# Designing a minibinder for N3C_0507

The target is N3C_0507, a UPF0102 protein from Clostridia.

Target sequence: MINTKEIGSYGENIALEYLLNRGYKLISKNFKSHFGEIDIIVKDKDLICFVEVKTRYNNNFGLPSQSIDKNKQKRIKKASLLFVNKEKLFNFNLRYDVVEIFLNYKDDSYTINHLENAF

Starting minibinder, 76 residues: MKSFKEQLREAFEKFREKVKKARENDPDPEGFEVEDDDADAAELIADMLAQGPPMSESVVERILEILGIKPVPPEQ

Computed backbone of the complex, before any changes:
């Protein structure tokens, strides 16, 4: 019923609401650049946090927990510097987070794992 | 001892030379496979450095990481 693109968007909305409830302020959502894409960019005082959202159904048996591959990490970091340059955020501290959303197949429940300073 | 400014300048020049050499090793425009990412990153960093505003240590460290160099703390 829900395709991969819709699942990703759903998970990103969950992650954004989670971050807003934790006191972060949204700066940008789905920032796209020729280096790559950044799912969510939020601010907390002098910290700019670049967030990668990973959405998947409940821990599938046999699948390893995966970190973001190194090439994607590099692309996100390059894209973040482009964003910093465009928005003139040179005096901010930068942090790169992962927010994992685990959807339940059986109902509308989900869990969130927020990995601060993930990469 | 080298300051962060000197480290950035040196790292950037090394990075630009690397990108230049990669383009020279693939001079055929029709067979051009040089990663635009490297050239675009050099242009971005050049633009950031040319603006001259104060940069946080976090921003400097990220630039150096992209340029492939580990920062050395500035002198006291």
């Amino acid at each position: 019923m829900i395709n991969t693109k819709e699942i990703g968007s759903y998970g990103e909305n969950i992650a954004l609401e989670y971050l807003l409830n934790r006191g972060y302020k949204l700066i940008s959502k789905n920032f796209k650049s020729h280096f790559g894409e950044i799912d969510i960019i939020v601010k907390d005082k002098d910290l700019i946090c670049f967030v990668e959202v990973k959405t998947r159904y409940n821990n599938n048996f046999g699948l390893p927990s995966q970190s973001i591959d190194k090439n994607k990490q590099k692309r996100i970091k390059k894209a973040s510097l482009l964003f910093v340059n465009k928005e003139k955020l040179f005096n901010f501290n930068l942090r790169y987070d992962v927010v994992e959303i685990f959807l339940n197949y059986k109902d509308d429940s989900y869990t969130i794992n927020h990995l601060e300073n993930a990469f | 001892m080298k300051s962060f400014k000197e480290q950035l300048r040196e790292a950037f020049e090394k990075f630009r030379e690397k990108v230049k050499k990669a383009r020279e090793n693939d001079p055929d425009p029709e067979g051009f496979e040089v990663e635009d990412d490297d050239a675009d990153a050099a242009e971005l960093i050049a633009d950031m450095l040319a603006q001259g505003p104060p940069m946080s240590e976090s921003v400097v460290e990220r630039i150096l990481e992209i340029l492939g160099i580990k920062p050395v703390p500035p002198e006291q």

The site on the target spans helical residues K77, K78, L81, L82, V84 and N85, loop residues H34, F35, K88 and F90 to F92, and strand residues N93, L94 and Y96. Every structure and outcome here is computed, not measured.

All replacements are in the binder. Each trial alters the working design, the best so far, and only improvements carry forward.

## Trial 1

Q: Binder L44 in helix 2 touches target F35, L81, L82 and N85. In helix 3, binder V59 touches target F90 and L94, and binder R62 meets target K77, L81 and Y96. With L44Q, V59T and R62Y, does the binder hold on any differently?

A: Yes, its predicted hold is far weaker. The binder cannot be placed reliably, so its new contacts are unknown. Making two hydrophobic contacts polar is a plausible cause.

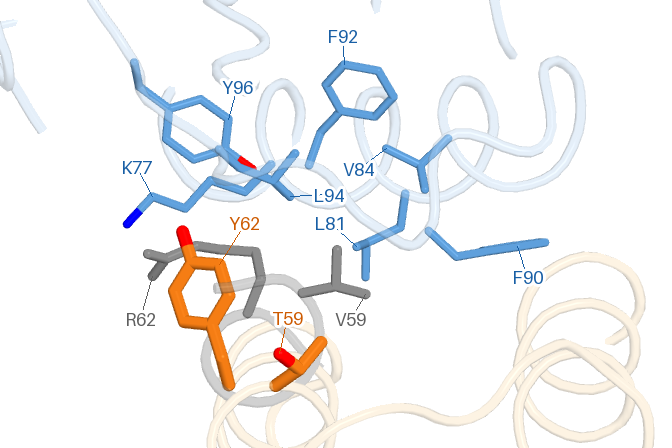
R62Y and V59T near target L81, F90 and L94, with old side chains gray, new ones orange and target residues blue. Each close-up shows one of several predicted models, with close polar atoms joined by dashes; the text follows the consensus of the predictions, so the two can differ.

## Trial 2

Q: Binder A41 in helix 2 touches target F35. Binder loop residues M55 and S56 meet target F90, with the serine also reaching N91 and F92. Does the A41M, M55T, S56Q variant retain less affinity?

A: No, predicted affinity is about the same. The new methionine reaches target K78, and the threonine and glutamine hydrogen-bond to target N91. Lost contacts with target F90 may offset these gains.

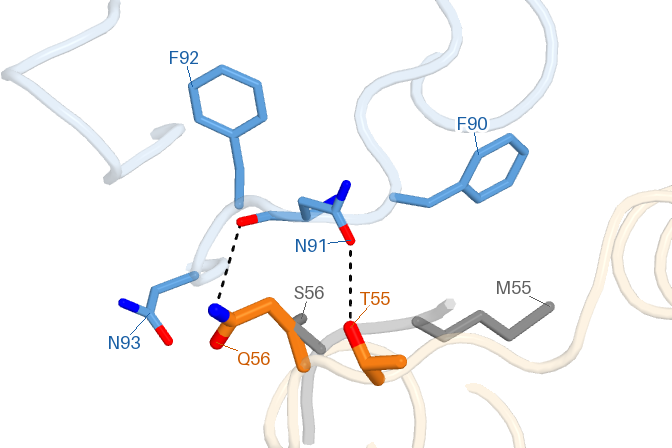
S56Q and M55T beside target F90, N91 and F92.

## Trial 3

Q: Binder loop residue P53 rests against target F90, and binder R62 lies against target K77, L81 and Y96. What is the call on P53Y with R62Q: keep, cut or indifferent?

A: Keep; predicted binding improves, and both join the working design. Each retains its partners, and binder S58 now also leans on target L94. Glutamine probably relieves repulsion from positive target K77, while tyrosine offers target F90 an aromatic neighbour. Either could be responsible.

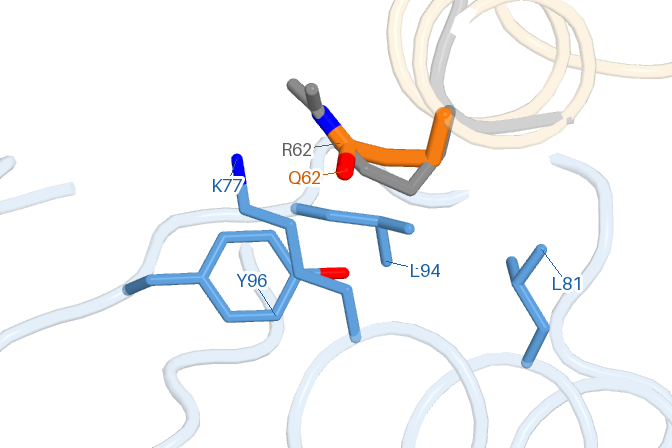
R62Q among target K77, L81, L94 and Y96.

## Trial 4

Q: Binder D38 in helix 2 forms a salt bridge with target K78. Binder L44 sits among target F35, L81, L82 and N85, and binder M55 touches target F90. Do D38N, L44E and M55T change the hold?

A: Yes, the modelled hold weakens greatly. Asparagine hydrogen-bonds to target K78 and threonine keeps F90, but glutamate loses target F35 and L81, despite a hydrogen bond to N85. Burying charge among hydrophobic residues is the likeliest cost, though it is not isolated.

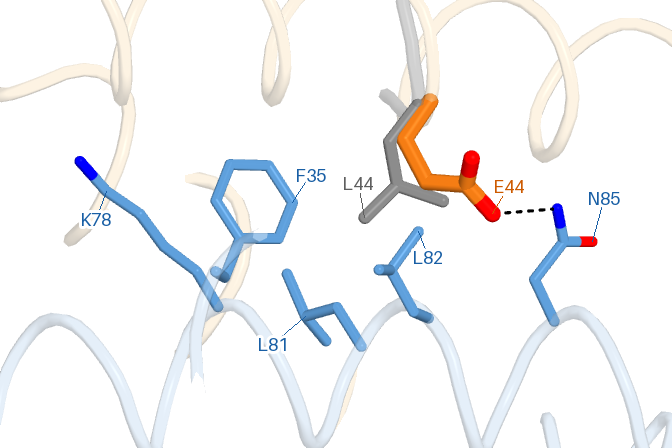
L44E among target F35, L81, L82 and N85.

## Trial 5

Q: Binder R16 in helix 1 has no lasting target contact. Does R16K retain less affinity?

A: No, computed affinity is about level. Lysine keeps the positive charge and likewise finds no target partner.

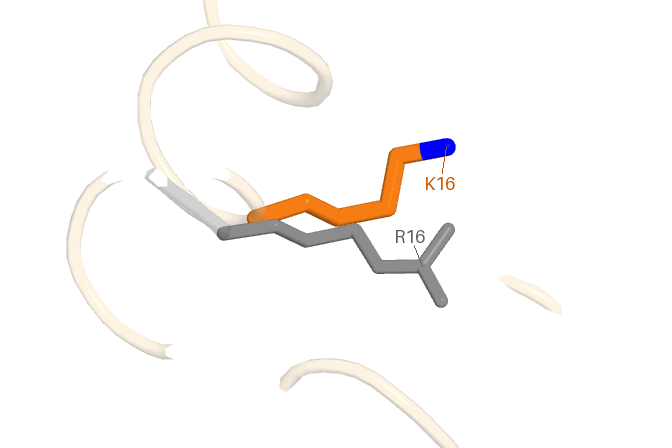
R16K, with no target residue close enough to draw.

## Trial 6

Q: Binder A41 touches target F35. In helix 3, binder S58 meets target N93 and L94, and binder V59 meets target F90 and L94. Keep, cut or indifferent for A41L, S58N and V59L?

A: Keep; predicted binding improves, and all three carry forward. Binder L41 adds target K78, binder L59 adds target V84, and the asparagine preserves a hydrogen bond to the backbone of target L94. Nearby contacts shift, with binder I63 reaching target L81. The larger hydrophobic side chains probably fill space better, though none earns individual credit.

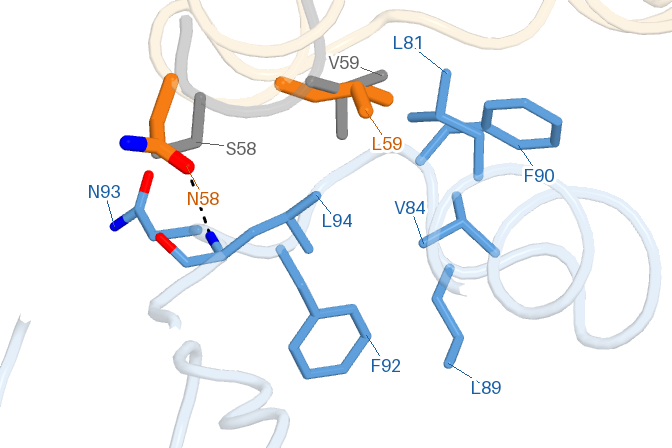
V59L and S58N near target V84, F90, N93 and L94.

## Trial 7

Q: Binder E61 in helix 3 has no regular target partner. If we swap in E61V, does the hold change?

A: Yes, the binder is predicted to hold on better, so E61V joins the working design. Valine has no regular partner either, and binder Q62 loses target L94. The contacts do not explain the gain.

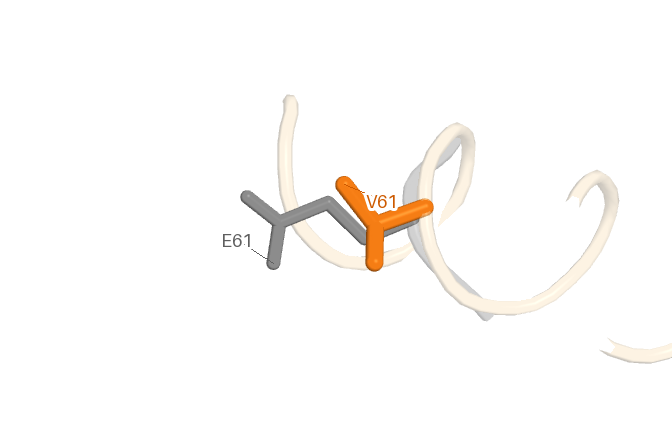
E61V, with no target residue within drawing range.

## Trial 8

Q: Binder loop residue E35 forms a salt bridge with target K78. Does E35D retain less affinity?

A: No, expected affinity is much the same. The shorter aspartate loses the bridge, and binder D37 stops nestling against target K78, so both interactions appear dispensable.

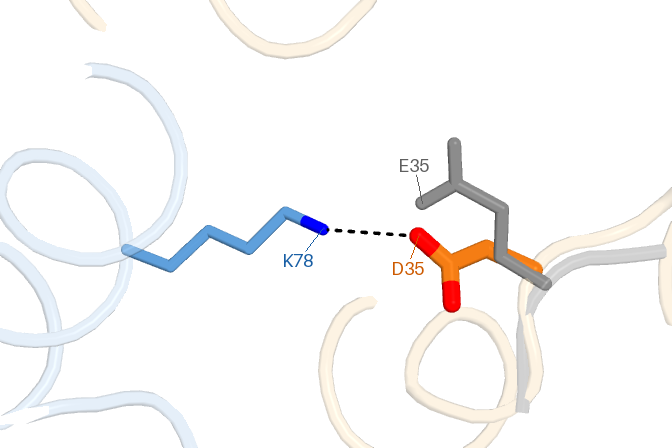
E35D near target K78.

## Trial 9

Q: Binder D47 in helix 2 hydrogen-bonds to target N85, binder Y53 touches target F90, and binder N58 meets target N93 and L94. What is the call on D47L, Y53E and N58R?

A: Indifferent; predicted binding is flat. Leucine only grazes target N85, glutamate keeps target F90, and arginine lies against target N93 and L94 without the backbone hydrogen bond. Hydrogen bonds to target K77 and K88 also disappear. New contact between binder L59 and target L94 may compensate.

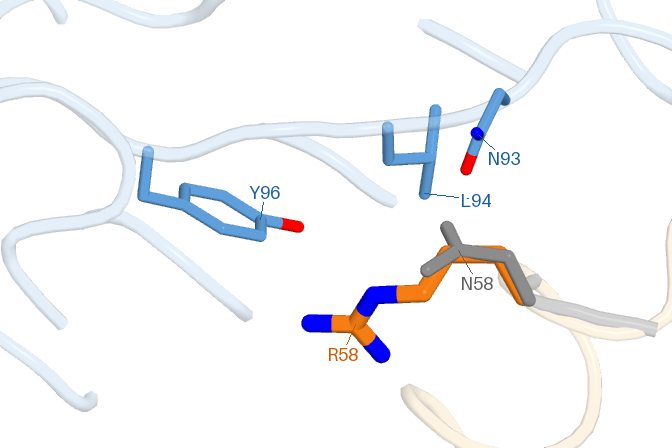
N58R beside target N93, L94 and Y96.

## Trial 10

Q: Binder I66 in helix 3 touches target K77 and L81, while binder R16 and A22 in helix 1 lie off the interface. Do R16K, A22L and I66T alter the hold?

A: Not really; the predicted hold is as before. Threonine keeps target L81 but loses K77, and binder Q62 gains target L94, perhaps an even trade.

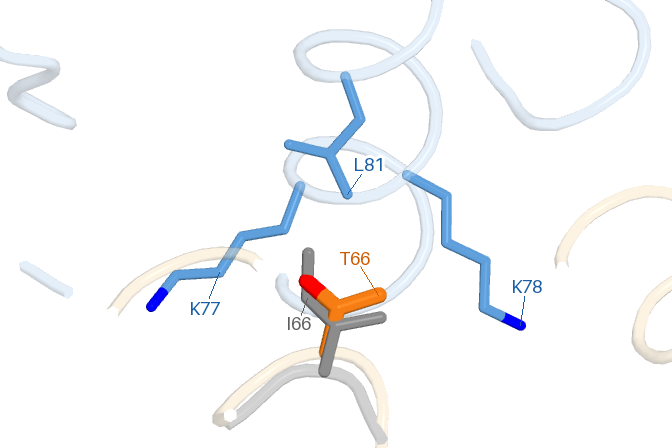
I66T near target K77, K78 and L81.

## Trial 11

Q: Binder L59 fits against target V84 and F90. Does L59Y retain less affinity?

A: Yes, it is predicted to retain far less. Tyrosine touches target L81, V84 and L94 but loses F90. Binder M48 also loses target L81 and F90, and binder S56 loses target N91. The bulky, polar-tipped ring probably pushes its neighbours away from the target.

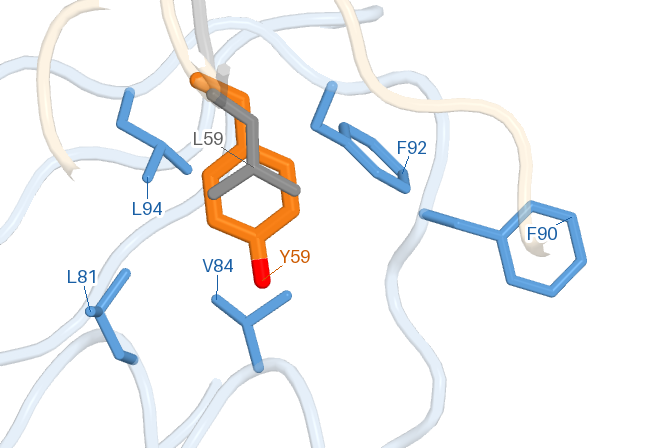
L59Y among target L81, V84, F90 and L94.

## Trial 12

Q: Binder E24 in helix 1 has no lasting target contact, and binder I66 touches target K77 and L81. Keep, cut or indifferent for E24R with I66T?

A: Indifferent; computed binding is flat. Threonine again drops target K77 while binder Q62 gains target L94. The charge reversal is probably tolerated because it stays off the interface.

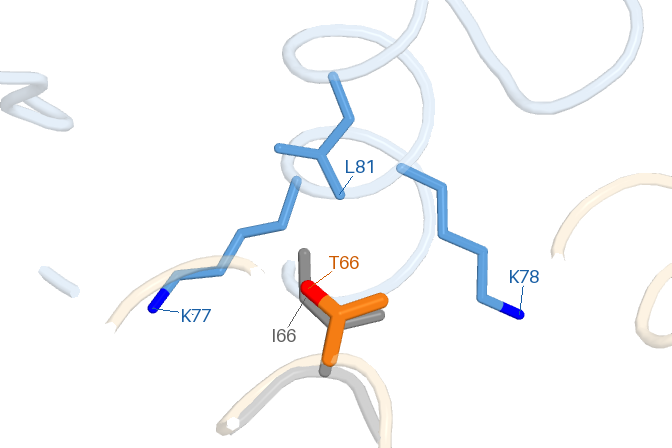
I66T beside target K77, K78 and L81.

## Trial 13

Q: Does I66T alone, at the binder's contact with target K77 and L81, change the hold?

A: Not really; the modelled hold is similar. The same exchange of contacts recurs, suggesting that a smaller branched side chain suffices against target L81.

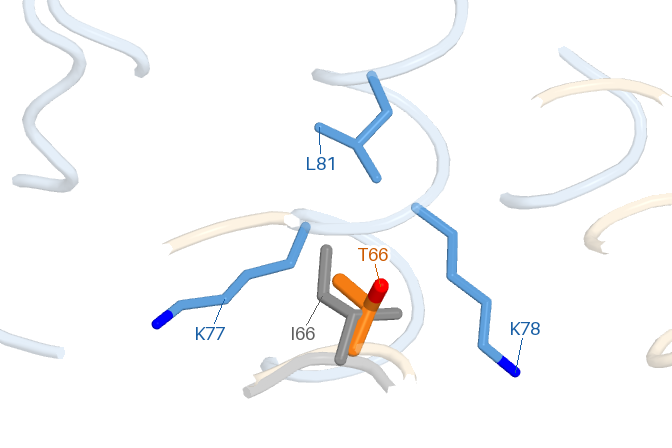
I66T with target K77, K78 and L81.

## Trial 14

Q: Binder V60 in helix 3 has no regular target partner, whereas binder I66 meets target K77 and L81. Does V60K with I66T retain less affinity?

A: Yes, predicted affinity falls sharply. Threonine keeps target L81, lysine finds no partner, and binder N58 and Q62 settle against target L94, none of which explains the fall. Since I66T alone is neutral, V60K is implicated, perhaps because its charge disturbs the binder's own fold.

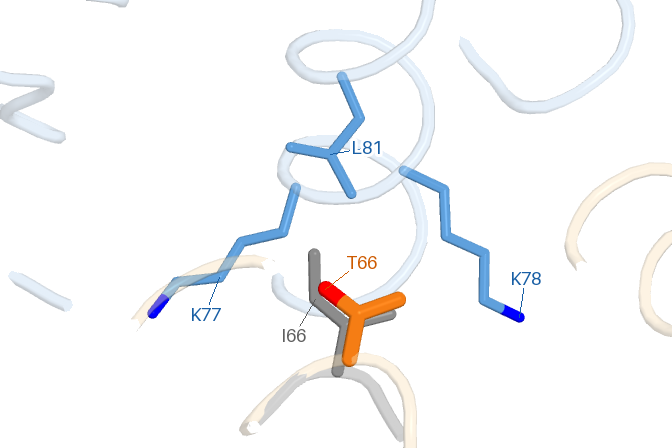
I66T and target K77, K78 and L81.

## Trial 15

Q: Binder R9 in helix 1 lies off the interface. What is the call on R9N?

A: Indifferent; expected binding is flat. Asparagine also stays clear of the target, so this charge seems unnecessary.

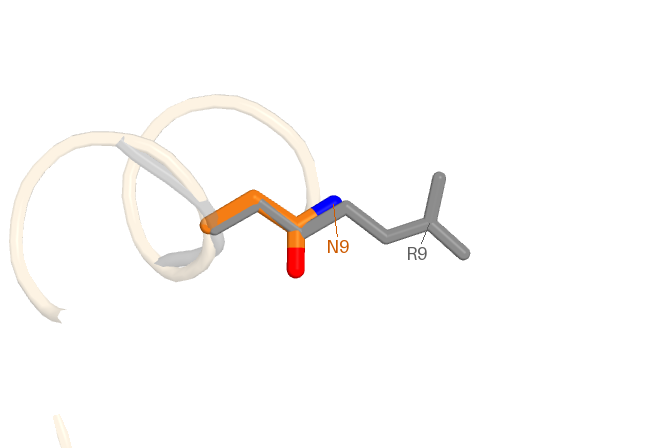
R9N, with no target residue near enough to show.

## Trial 16

Q: Binder E35 pairs with target K78, binder I66 touches target K77 and L81, and binder A46 in helix 2 has no target partner. Do E35D, A46G and I66T change the hold?

A: Not really; the predicted hold stays similar. Aspartate loses the salt bridge, threonine loses target K77, and glycine gains no partner. The first two losses are tolerated separately, and apparently together too.

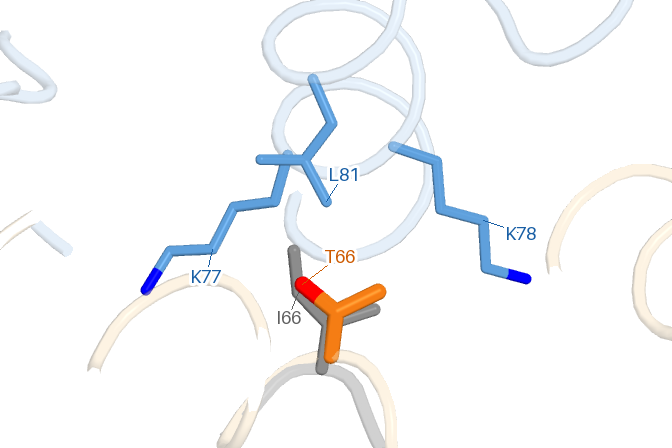
I66T close to target K77, K78 and L81.

## Trial 17

Q: Binder M55 touches target F90, while binder Q7 in helix 1 and E75 in the tail lack lasting target contacts. Does the Q7R, M55L, E75K variant retain less affinity?

A: Yes, computed affinity is lower. Leucine still touches target F90 and the others remain unpartnered, so the contacts offer no explanation. Leucine's branched shape or the added positive charge could contribute.

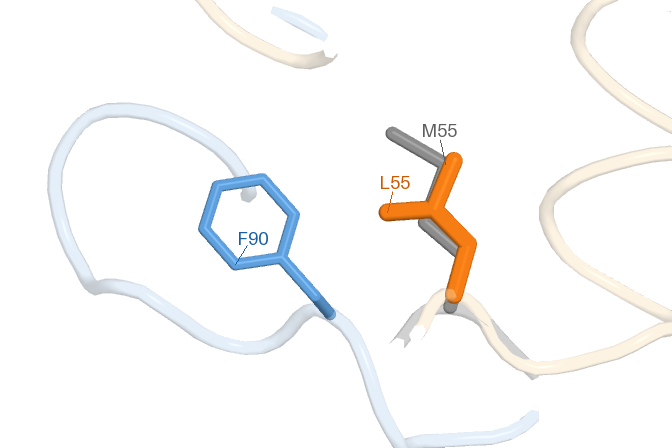
M55L beside target F90.

## Trial 18

Q: Binder Y53 rests on target F90. Keep, cut or indifferent for Y53R?

A: Indifferent; predicted binding is flat. Arginine keeps target F90 and adds K88, while binder Q62 gains target L94. A long side chain apparently serves as well as a ring here.

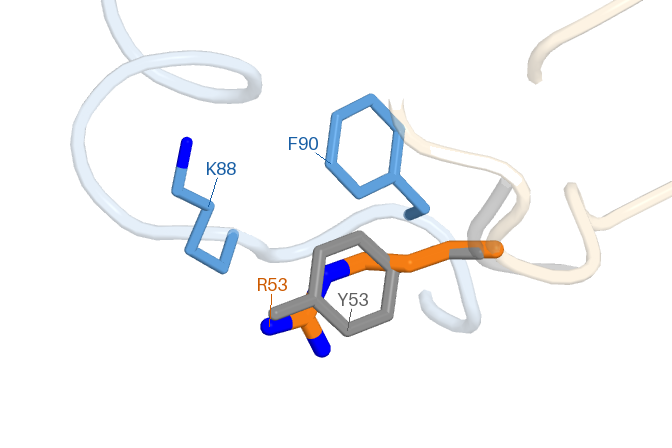
Y53R beside target K88 and F90.

## Trial 19

Q: Binder E35 bridges to target K78, and binder A39 in helix 2 has no target partner. With E35D and A39E, does the binder hold on differently?

A: Not really; the modelled hold is as before. Aspartate keeps the bridge this time, binder D37 loses its snug contact with target K78, and the new glutamate finds no partner. Present or absent, the bridge seems to matter little.

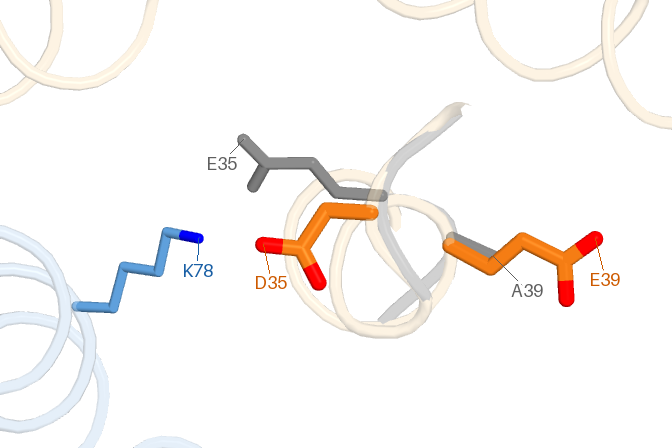
E35D and A39E near target K78.

## What this target wants

The best design emerges from trial 7 and carries A41L, P53Y, S58N, V59L, E61V and R62Q. It is predicted to bind far better than the start, with a confidently modelled interface.

Final sequence: MKSFKEQLREAFEKFREKVKKARENDPDPEGFEVEDDDADLAELIADMLAQGYPMSENLVVQILEILGIKPVPPEQ

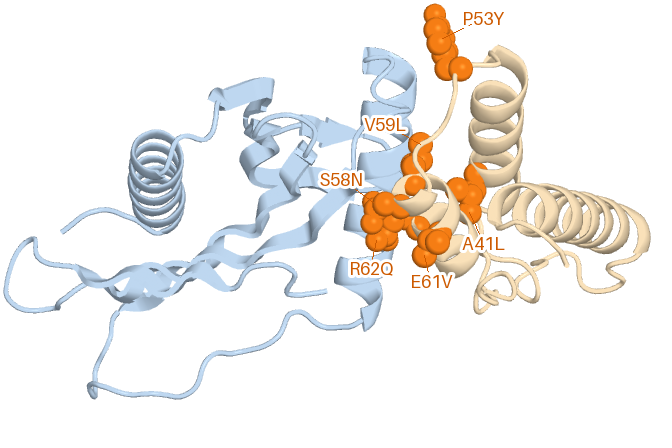
The final complex, with the target pale blue, the binder pale orange and side chains that differ from the start as orange spheres.

The predictions favor a hydrophobic centre of flexible, nonaromatic side chains: binder L41, L44, M48, L59 and I63 cover target F35, L81, L82, V84 and F90. Binder M55 and Y53 also flank target F90, though arginine can stand in for the tyrosine.

Polar residues line the rim. Binder D37 pairs with target K78, binder D40 with target H34, and binder D47 and Q51 with target N85, while binder S56 and N58 hydrogen-bond to the target backbone. Neutral glutamine at binder position 62 appears to suit target K77, although it is never tested alone. Valine is favored at binder position 61 for unclear reasons, and positions 35 and 66 tolerate smaller side chains.

In the binder, the predictions argue against tyrosine at position 59, lysine at position 60 and, on the evidence of combined replacements, polar or charged side chains at position 44.